# Shaping a nanobody against a halobacterial acetyltransferase

The surface this nanobody covers is made of a short strand, neighbouring helices and the loops around them, on a GNAT-family acetyltransferase from Halobacteria. It mixes nonpolar leucine, proline and alanine side chains with charged and polar ones.

Target sequence: MVETSKSVSDERNNVELDLRPARYDDALAVRSLLDAAVLAVDGVEDRIRAGDVLVATADDRIVGVVVLDSRADLTRIVGIAVRRRRRASGIGTALVEAASQRGTLTAEFNERVRPFYESLGFKIEPADDPDRCRGVLGRT

Starting nanobody: QVQLQESGGGLVQPGGSLRLSCAASGSISSYYWVGWYRQPPGKQREWVATIDSDDYAAYADSVKGRFAISRDNAKNTVYLQMNDLKPEDTAVYYCNAFRIRSASWGQGTQVTVSS

This is the structural model for those sequences.
Amino acid sequence: MVETSKSVSDERNNVELDLRPARYDDALAVRSLLDAAVLAVDGVEDRIRAGDVLVATADDRIVGVVVLDSRADLTRIVGIAVRRRRRASGIGTALVEAASQRGTLTAEFNERVRPFYESLGFKIEPADDPDRCRGVLGRT
Amino acid sequence: QVQLQESGGGLVQPGGSLRLSCAASGSISSYYWVGWYRQPPGKQREWVATIDSDDYAAYADSVKGRFAISRDNAKNTVYLQMNDLKPEDTAVYYCNAFRIRSASWGQGTQVTVSS
């Protein structure tokens, strides 16, 4: 969208980005981001407690979130949300790189978002559902 | 990019304690976090604990209440105090320092919990 692109470029890319695990005090902001992205993620507070939520901050505001499930054999991405005006600024890429420190990442997603995952180096594998894709990052 | 070296691993009985150290070749204060990961026999590497630049610590559920991460920025060293050790804690433990496109990993130290 041309409007979204103009807004992002006007904010200048000088803003220092930080990444960290989410804390209990982040729960409202994390839920707000997930809701704005229309992602139904249950148990946000429990996932924060488990260390399964990573956030990106700019000027001490949460601008992105990735939710993980680390109880599986591999680390699964449950959802990624980036503030709408911050999309295309590399925040999603940074969150995935931060999550990849946990080991091999998996994700299942709609075909429409496949280019995002491919651009990050995920290898696409067949999923059980033909309308879904499964991606894997970090398998050697 | 800093170089990391773990130490403090060994053989310990269940219920015992070990303290792992991770010495960095330079300042770790510019990294988003420093953390510990482990690779159990025949399994993938898994996250154990991180300490971020504000000294906020986060832990995997399996180690909460038993492990404590800390760091000493003056010595460029990160510690993992492991108490009440169980056989399932047996793994190679790796130190990690993370910054975008500049992650560092140590070579690992073996921890074996066995009667």
């Amino acid at each position: 969208m041309v409007e979204t692109s103009k807004s992002v470029s006007d904010e200048r890319n000088n803003v220092e980005l930080d990444l960290r695990p989410a804390r209990y005090d982040d729960a409202l902001a994390v839920r707000s981001l997930l809701d704005a992205a229309v992602l139904a993620v249950d148990g946000v507070e429990d996932r924060i407690r488990a260390g399964d939520v990573l956030v990106a901050t700019a000027d001490d505001r949460i601008v992105g979130v990735v939710v993980l499930d680390s109880r599986a054999d591999l680390t699964r991405i449950v959802g990624i949300a980036v503030r709408r005006r911050r999309r295309a600024s590399g925040i999603g890429t940074a969150l995935v790189e931060a999550a990849s420190q946990r080991g091999t990442l998996t994700a299942e997603f709609n075909e429409r978002v496949r280019p995002f995952y491919e651009s990050l180096g995920f290898k696409i594998e067949p999923a059980d559902d033909p309308d879904r894709c499964r991606g894997v990052l970090g398998r050697t | 990019q800093v170089q990391l070296q773990e130490s403090g691993g060994g053989l310990v009985q269940p219920g015992g304690s070990l303290r792992l150290s991770c010495a960095a070749s330079g300042s770790i204060s510019s990294y988003y976090w420093v953390g510990w990961y482990r690779q159990p026999p025949g399994k993938q590497r898994e996250w154990v604990a991180t300490i971020d630049s504000d000294d906020y610590a986060a832990y995997a559920d399996s180690v909460k209440g038993r492990f404590a991460i800390s760091r000493d920025n003056a010595k460029n060293t990160v510690y993992l105090q492991m108490n009440d050790l169980k056989p399932e804690d047996t793994a190679v433990y790796y130190c990690n320092a993370f910054r975008i496109r500049s992650a560092s990993w140590g070579q690992g130290t073996q921890v074996t919990v066995s009667s």

Residues are numbered sequentially along each chain, not by an antibody scheme. CDR1, CDR2 and CDR3 are the binder's variable loops, and the framework supports them. Every structure and every effect on binding here is computed rather than measured. Each round makes swaps in the binder and compares the variant with the template, meaning the best design so far.

## Round 1: aspartate 52 to glutamine, asparagine 96 to arginine

Q: In CDR2, Asp52 forms a salt bridge with target Arg23. In CDR3, Asn96 hydrogen-bonds to target Gln101. Would you expect glutamine at 52 and arginine at 96 to loosen the binder's hold?

A: Yes, the predicted hold loosens greatly, and the starting design remains the template. The variant cannot be placed reliably, so its contacts are unknown. Glutamine gives up a complementary charge and arginine may crowd the space asparagine fills, so either could be responsible.

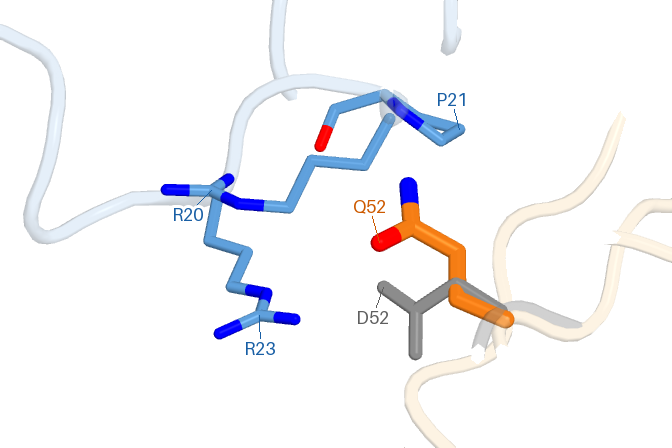
Aspartate 52 to glutamine, overlaid on the template's pose, with the old side chain gray, the new one orange and target Arg20, Pro21 and Arg23 blue. Only one of the repeated predictions is pictured each time, with dashes for its possible hydrogen bonds; some don't hold up in repeat predictions, and the text doesn't count them.

## Round 2: tyrosine 32 to leucine, aspartate 54 to glutamine

Q: Tyr32 in CDR1 lies against target Asp18 and Leu19 and hydrogen-bonds to the backbone of target Leu17. Asp54 in CDR2 forms a salt bridge with target Arg23. If leucine at 32 and glutamine at 54 were the only differences from the template, would binding remain the same?

A: No, it is predicted to decrease, so neither swap is kept. Leu32 retains the packing without the hydrogen bond, Gln54 trades the salt bridge for a hydrogen bond, and binder Ile100 loses touch with target Glu97. Weaker polar pairing at either swapped site may explain the decline.

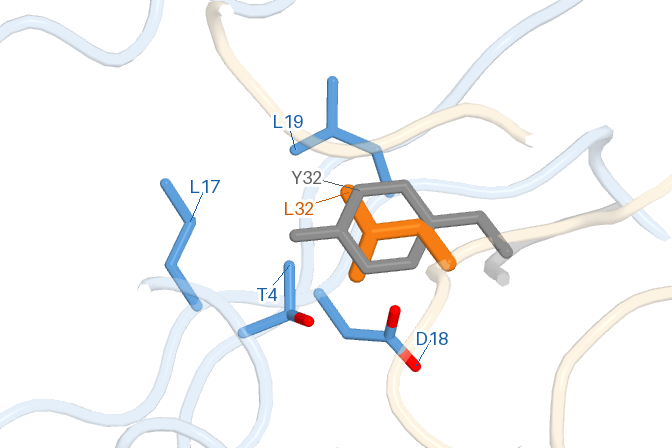
Tyrosine 32 to leucine, beside target Leu17, Asp18 and Leu19.

## Round 3: tyrosine 59 to phenylalanine, phenylalanine 98 to leucine

Q: Tyr59 in CDR2 only grazes target Arg49, Ala50 and Gly51. Phe98 in CDR3 rests on a target helix at Glu97, Ala98 and Gln101. Could phenylalanine at 59 and leucine at 98 weaken the interaction?

A: Yes, the modelled interaction is much weaker, and the template stands. No dependable bound arrangement emerges. Since position 59 is peripheral, the likelier cause is the loss of the broad ring that covers the helix, although the pair does not separate the effects.

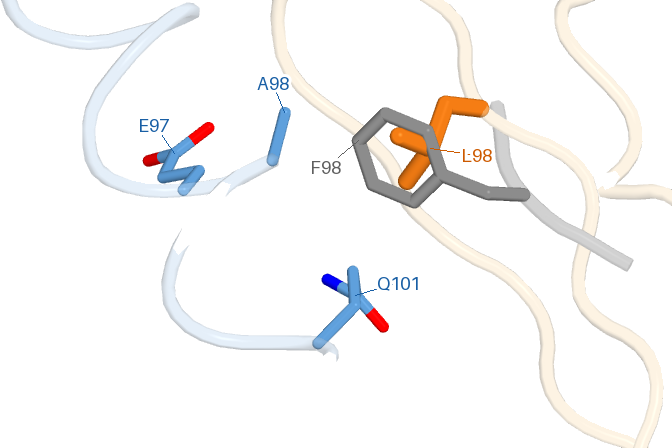
Phenylalanine 98 to leucine, with target Glu97, Ala98 and Gln101.

## Round 4: tyrosine 32 to serine, isoleucine 100 to proline

Q: Tyr32 in CDR1 meets the target from Leu17 to Leu19, while Ile100 in CDR3 touches target Leu19, Ala94 and Glu97. Which better describes the variant with serine at 32 and proline at 100: a stronger binder than the template, or a weaker one?

A: A stronger binder, by prediction, and it becomes the template. Ser32 hydrogen-bonds to target Asp18 and to the backbone of target Leu19, which it also lies against. Pro100 meets target Val8, Leu19 and Ala94. Elsewhere, binder Phe98 reaches target Leu19, and binder Ser53 and Trp105 gain hydrogen bonds to target Asp18 and Gln101, respectively.

The small serine may let CDR1 approach the strand, while proline may stiffen CDR3 and still offer a nonpolar face. The credit belongs to the pair.

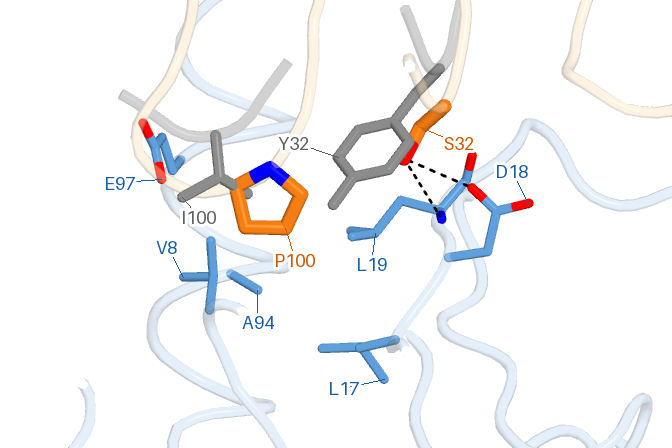
Isoleucine 100 to proline and tyrosine 32 to serine, among target Val8, Asp18, Leu19, Ala94 and Glu97.

## Round 5: aspartate 52 to glutamate, phenylalanine 98 to tryptophan

Q: Asp52 in CDR2 touches target Arg20 and pairs with target Arg23. Phe98 in CDR3 covers target Leu19, Glu97, Ala98 and Gln101. Would enlarging them to glutamate and tryptophan likely compromise the hold?

A: Yes, the computed hold weakens, and both swaps are dropped. Each new residue keeps the old contacts, and Trp98 adds a hydrogen bond to target Glu97. However, binder Ser32 loses its grip on target Leu19, and binder Ser53 its bond to target Asp18. The extra bulk may nudge the binder off the strand, outweighing a local gain.

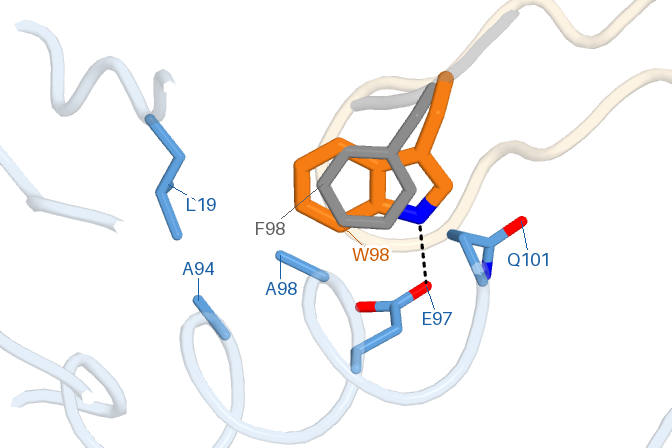
Phenylalanine 98 to tryptophan, near target Leu19, Glu97, Ala98 and Gln101.

## Round 6: serine 32 to tryptophan, arginine 101 to serine

Q: Ser32 in CDR1 hydrogen-bonds to target Asp18 and Leu19, and the backbone of Arg101 in CDR3 bonds to target Glu97. Should I expect tryptophan at 32 and serine at 101 to leave binding intact, or change it?

A: Expect a large change for the worse, so the template stays. The variant has no trustworthy placement. Serine at 101 could in principle make the same backbone bond, which casts more suspicion on tryptophan displacing a small hydroxyl at the strand.

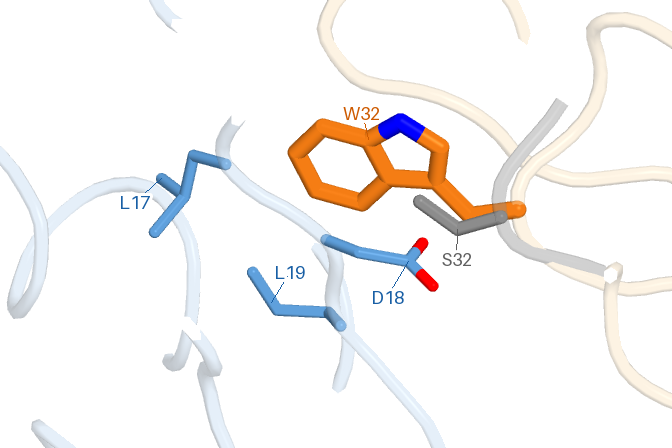
Serine 32 to tryptophan, beside target Leu17, Asp18 and Leu19.

## Round 7: tryptophan 33 to valine, phenylalanine 98 to isoleucine

Q: Trp33 in CDR1 and Phe98 in CDR3 both touch target Leu19, Ala98 and Gln101. The former also meets target Arg20, and the latter target Glu97. Would you expect valine at 33 and isoleucine at 98 to loosen the hold?

A: Yes, it loosens sharply in the prediction, and the pair is discarded. How this variant would sit is uncertain. Both replacements are hydrophobic, but together these short, branched side chains probably cannot fill the space between strand and helix.

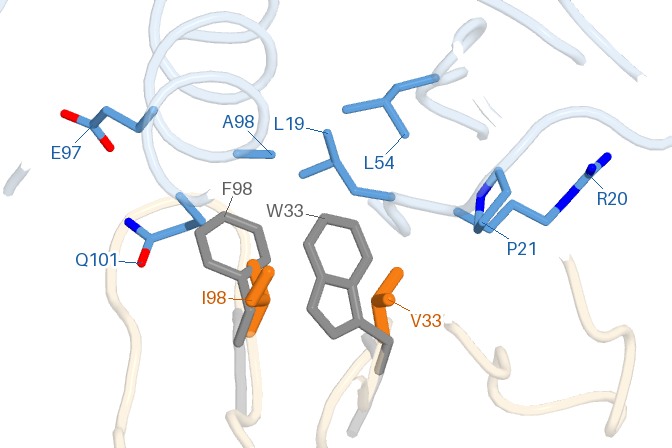
Tryptophan 33 to valine and phenylalanine 98 to isoleucine, with target Leu19, Arg20, Pro21, Glu97, Ala98 and Gln101.

## Round 8: tyrosine 56 to asparagine, proline 100 to arginine

Q: Tyr56 in CDR2 leans on target Arg23, and Pro100 in CDR3 on target Val8, Leu19 and Ala94. If asparagine at 56 and arginine at 100 were the only differences, would binding remain the same?

A: No, predicted binding falls steeply, and the template is unchanged. There is no reliable complex to inspect. Asparagine removes a ring that can lie along the target's arginine, while the other swap adds charge and flexibility at a nonpolar patch. This round cannot tell which matters.

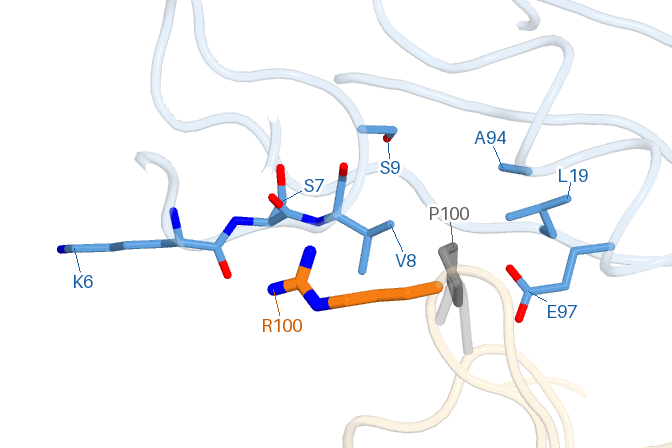
Proline 100 to arginine, overlaid on the template's pose near target Val8, Leu19, Ala94 and Glu97.

## Round 9: asparagine 96 to leucine, arginine 99 to alanine

Q: Within CDR3, Asn96 hydrogen-bonds to target Gln101, while Arg99 has no lasting contact with the target. Could leucine at 96 and alanine at 99 weaken the interaction?

A: Yes, it is predicted to weaken greatly, and neither swap goes forward. Leu96 touches target Gln101, but its side chain cannot hydrogen-bond. Binder Trp33 loses contact with that glutamine, binder Ala58 leaves target Pro21, and binder Ser32 loses its bond to the backbone of target Leu19. Depriving the glutamine of a polar partner is a plausible cause, though Arg99 might also support the loop's shape.

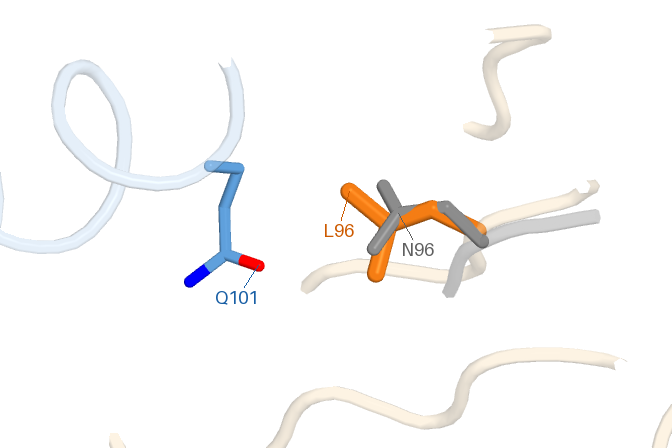
Asparagine 96 to leucine, next to target Gln101.

## Round 10: tryptophan 33 to phenylalanine, alanine 58 to valine

Q: Trp33 in CDR1 contacts target Leu19, Arg20, Ala98 and Gln101, and Ala58 in CDR2 touches target Pro21. With phenylalanine at 33 and valine at 58, is the variant a stronger binder than the template, or a weaker one?

A: It is predicted to be stronger and becomes the template, retaining Ser32 and Pro100. Phe33 sits on target Leu19 and Ala98, and Val58 spans target Pro21 and Gly51. Binder Asp52 now reaches target Pro21, and binder Asp61 forms a salt bridge with target Arg71, although binder Ser53 loses its bond to target Asp18. Trimming one nonpolar side chain while enlarging another may seat the binder more evenly.

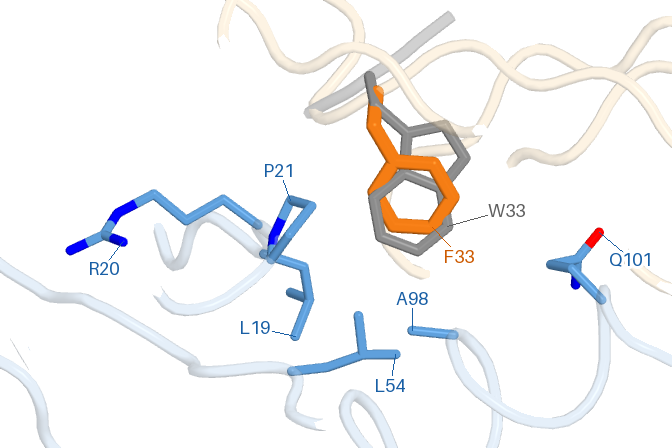
Tryptophan 33 to phenylalanine, among target Leu19, Arg20, Pro21, Ala98 and Gln101.

## Round 11: aspartate 52 to glutamate, tyrosine 56 to phenylalanine

Q: In CDR2, Asp52 touches target Arg20 and Pro21 and pairs with target Arg23, on which binder Tyr56 also rests. Would glutamate at 52 and phenylalanine at 56 likely compromise the hold?

A: Yes, the modelled hold suffers badly, so the template stands. Both residues still engage target Arg23, but Glu52 misses target Pro21. Binder Val58 and Asp61 part from target Gly51 and Arg71, respectively, while binder Gln44 picks up target Asp73. The longer acid may preserve its salt bridge only by shifting the binder.

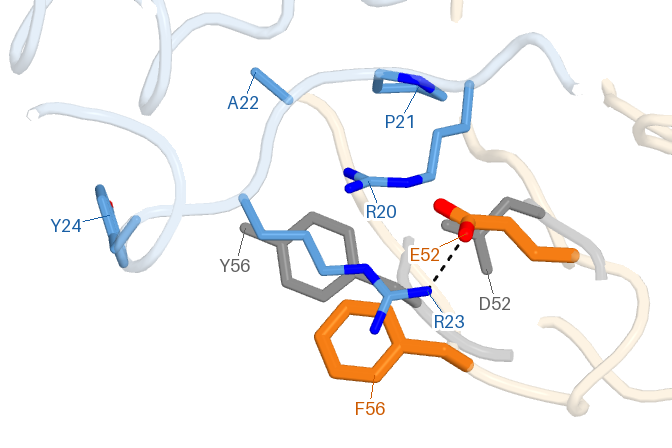
Aspartate 52 to glutamate and tyrosine 56 to phenylalanine, with target Arg20, Pro21 and Arg23.

## Round 12: tyrosine 59 to tryptophan, serine 102 to valine

Q: Tyr59 in CDR2 just brushes target Ala50, as Ser102 in CDR3 does target Glu97. Should I expect tryptophan at 59 and valine at 102 to leave binding intact, or change it?

A: Predicted binding stays about the same, and the template is kept. Trp59 remains marginal, and Val102 makes no persistent contact. Binder Tyr56 gains target Pro21, while binder Asp61 loses its salt bridge. Both swaps probably lie too far out to matter much.

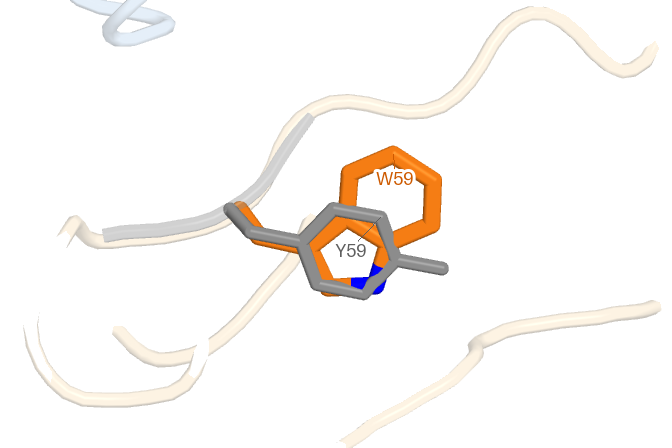
Tyrosine 59 to tryptophan, with no target residue near enough to be drawn.

## Round 13: serine 32 to lysine, aspartate 52 to glutamate

Q: Ser32 in CDR1 hydrogen-bonds to target Asp18 and touches target Leu19. Asp52 in CDR2 engages target Arg20, Pro21 and Arg23. Would you expect lysine at 32 and glutamate at 52 to loosen the hold?

A: Yes, the computed hold is far looser, and both swaps are set aside. No clear binding geometry is found. Although both charges look complementary to the target, the longer side chains may not fit where short ones sit close to the strand.

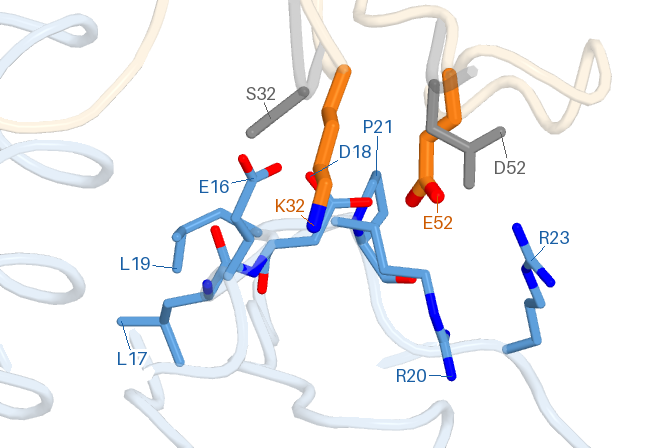
Aspartate 52 to glutamate and serine 32 to lysine, overlaid on the template's pose beside target Asp18, Leu19, Arg20, Pro21 and Arg23.

## Round 14: phenylalanine 33 to leucine, proline 100 to arginine

Q: Phe33 in CDR1 touches target Leu19 and Ala98, and Pro100 in CDR3 touches target Leu19 and Ala94. With only leucine at 33 and arginine at 100 differing from the template, would binding remain the same?

A: Yes, roughly the same by prediction, so the template stays. Leu33 lies along target Leu19, Arg20 and Pro21, and Arg100 forms a salt bridge with target Glu16. Binder Arg101 gains packing against the helix, binder Ser32 trades target Leu19 for Arg20, and binder Asp52 loses its strand contacts. Gains and losses may cancel. Tolerance of arginine here hints that losing Tyr56 matters more in round 8, though the templates differ.

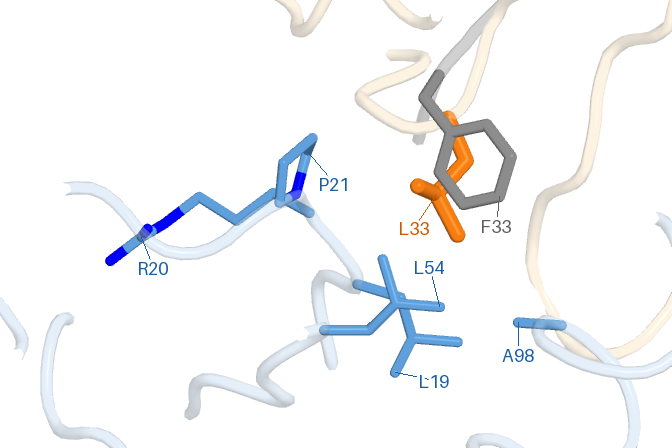
Phenylalanine 33 to leucine, near target Leu19, Arg20, Pro21, Leu54 and Ala98.

## Round 15: phenylalanine 33 to leucine, tyrosine 56 to phenylalanine

Q: Phe33 in CDR1 rests on target Leu19 and Ala98, and Tyr56 in CDR2 on target Arg23. Could leucine at 33 and phenylalanine at 56 weaken the interaction?

A: Unlikely; it is expected to stay similar, and the swaps are not adopted. Leu33 again follows the strand, and Phe56 meets target Pro21 and Arg23. Binder Thr50 loses target Pro21, and binder Asp61 its salt bridge. The hydroxyl at 56 appears dispensable, which points to glutamate 52 as the likelier problem in round 11.

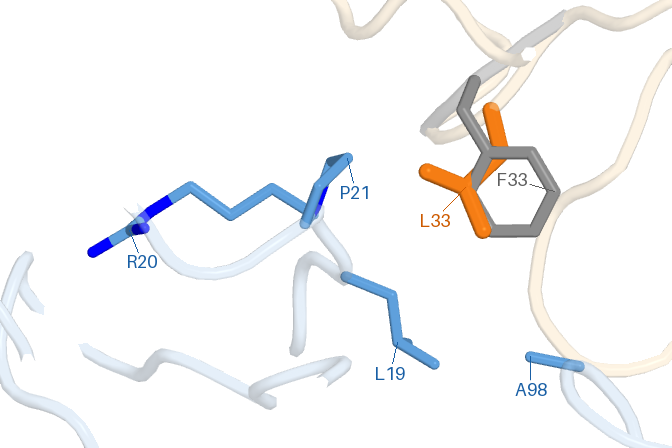
Phenylalanine 33 to leucine, with target Leu19, Arg20, Pro21 and Ala98.

## The resulting design

The best design is the template from round 10, predicted to bind far better than the start. It carries tyrosine 32 to serine, tryptophan 33 to phenylalanine, alanine 58 to valine and isoleucine 100 to proline.

Final sequence: QVQLQESGGGLVQPGGSLRLSCAASGSISSYSFVGWYRQPPGKQREWVATIDSDDYAVYADSVKGRFAISRDNAKNTVYLQMNDLKPEDTAVYYCNAFRPRSASWGQGTQVTVSS

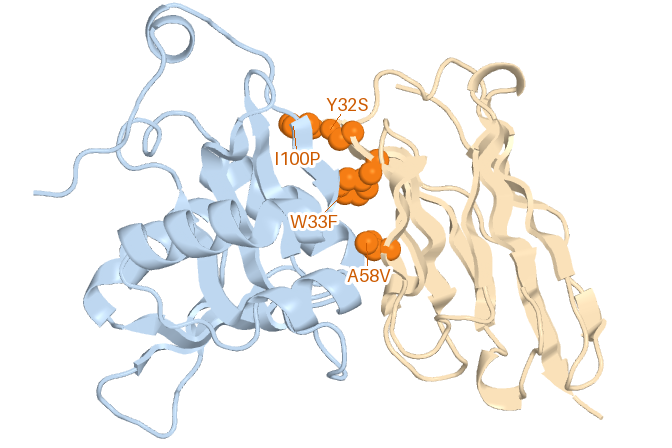
The whole final complex, with the target pale blue, the binder pale orange and the side chains that differ from the start as orange spheres.

## What this target wants from a binder

Because the swaps come in pairs, preferences at single positions are inferences. Over target Leu19, Pro21, Ala94 and Ala98, the predictions favor well-fitted nonpolar side chains: phenylalanine at binder position 98, phenylalanine or leucine at 33, valine at 58 and proline at 100, where arginine can also be tolerated.

Around that centre, they favor short polar partners: binder Ser32 for target Asp18, binder Asn96 for target Gln101, and binder Asp52 and Asp54 for target Arg23, backed by an aromatic ring at 56. Framework Tyr37 and Trp47 also cover target Arg102, but their preferences are untested.

The predictions argue against bulky side chains at 32, smaller aliphatic ones at 98, and giving up the amide at 96 or the ring at 56. Every variant with glutamate at 52 is predicted to bind worse, suggesting that on this surface a side chain needs a suitable length as well as a matching charge.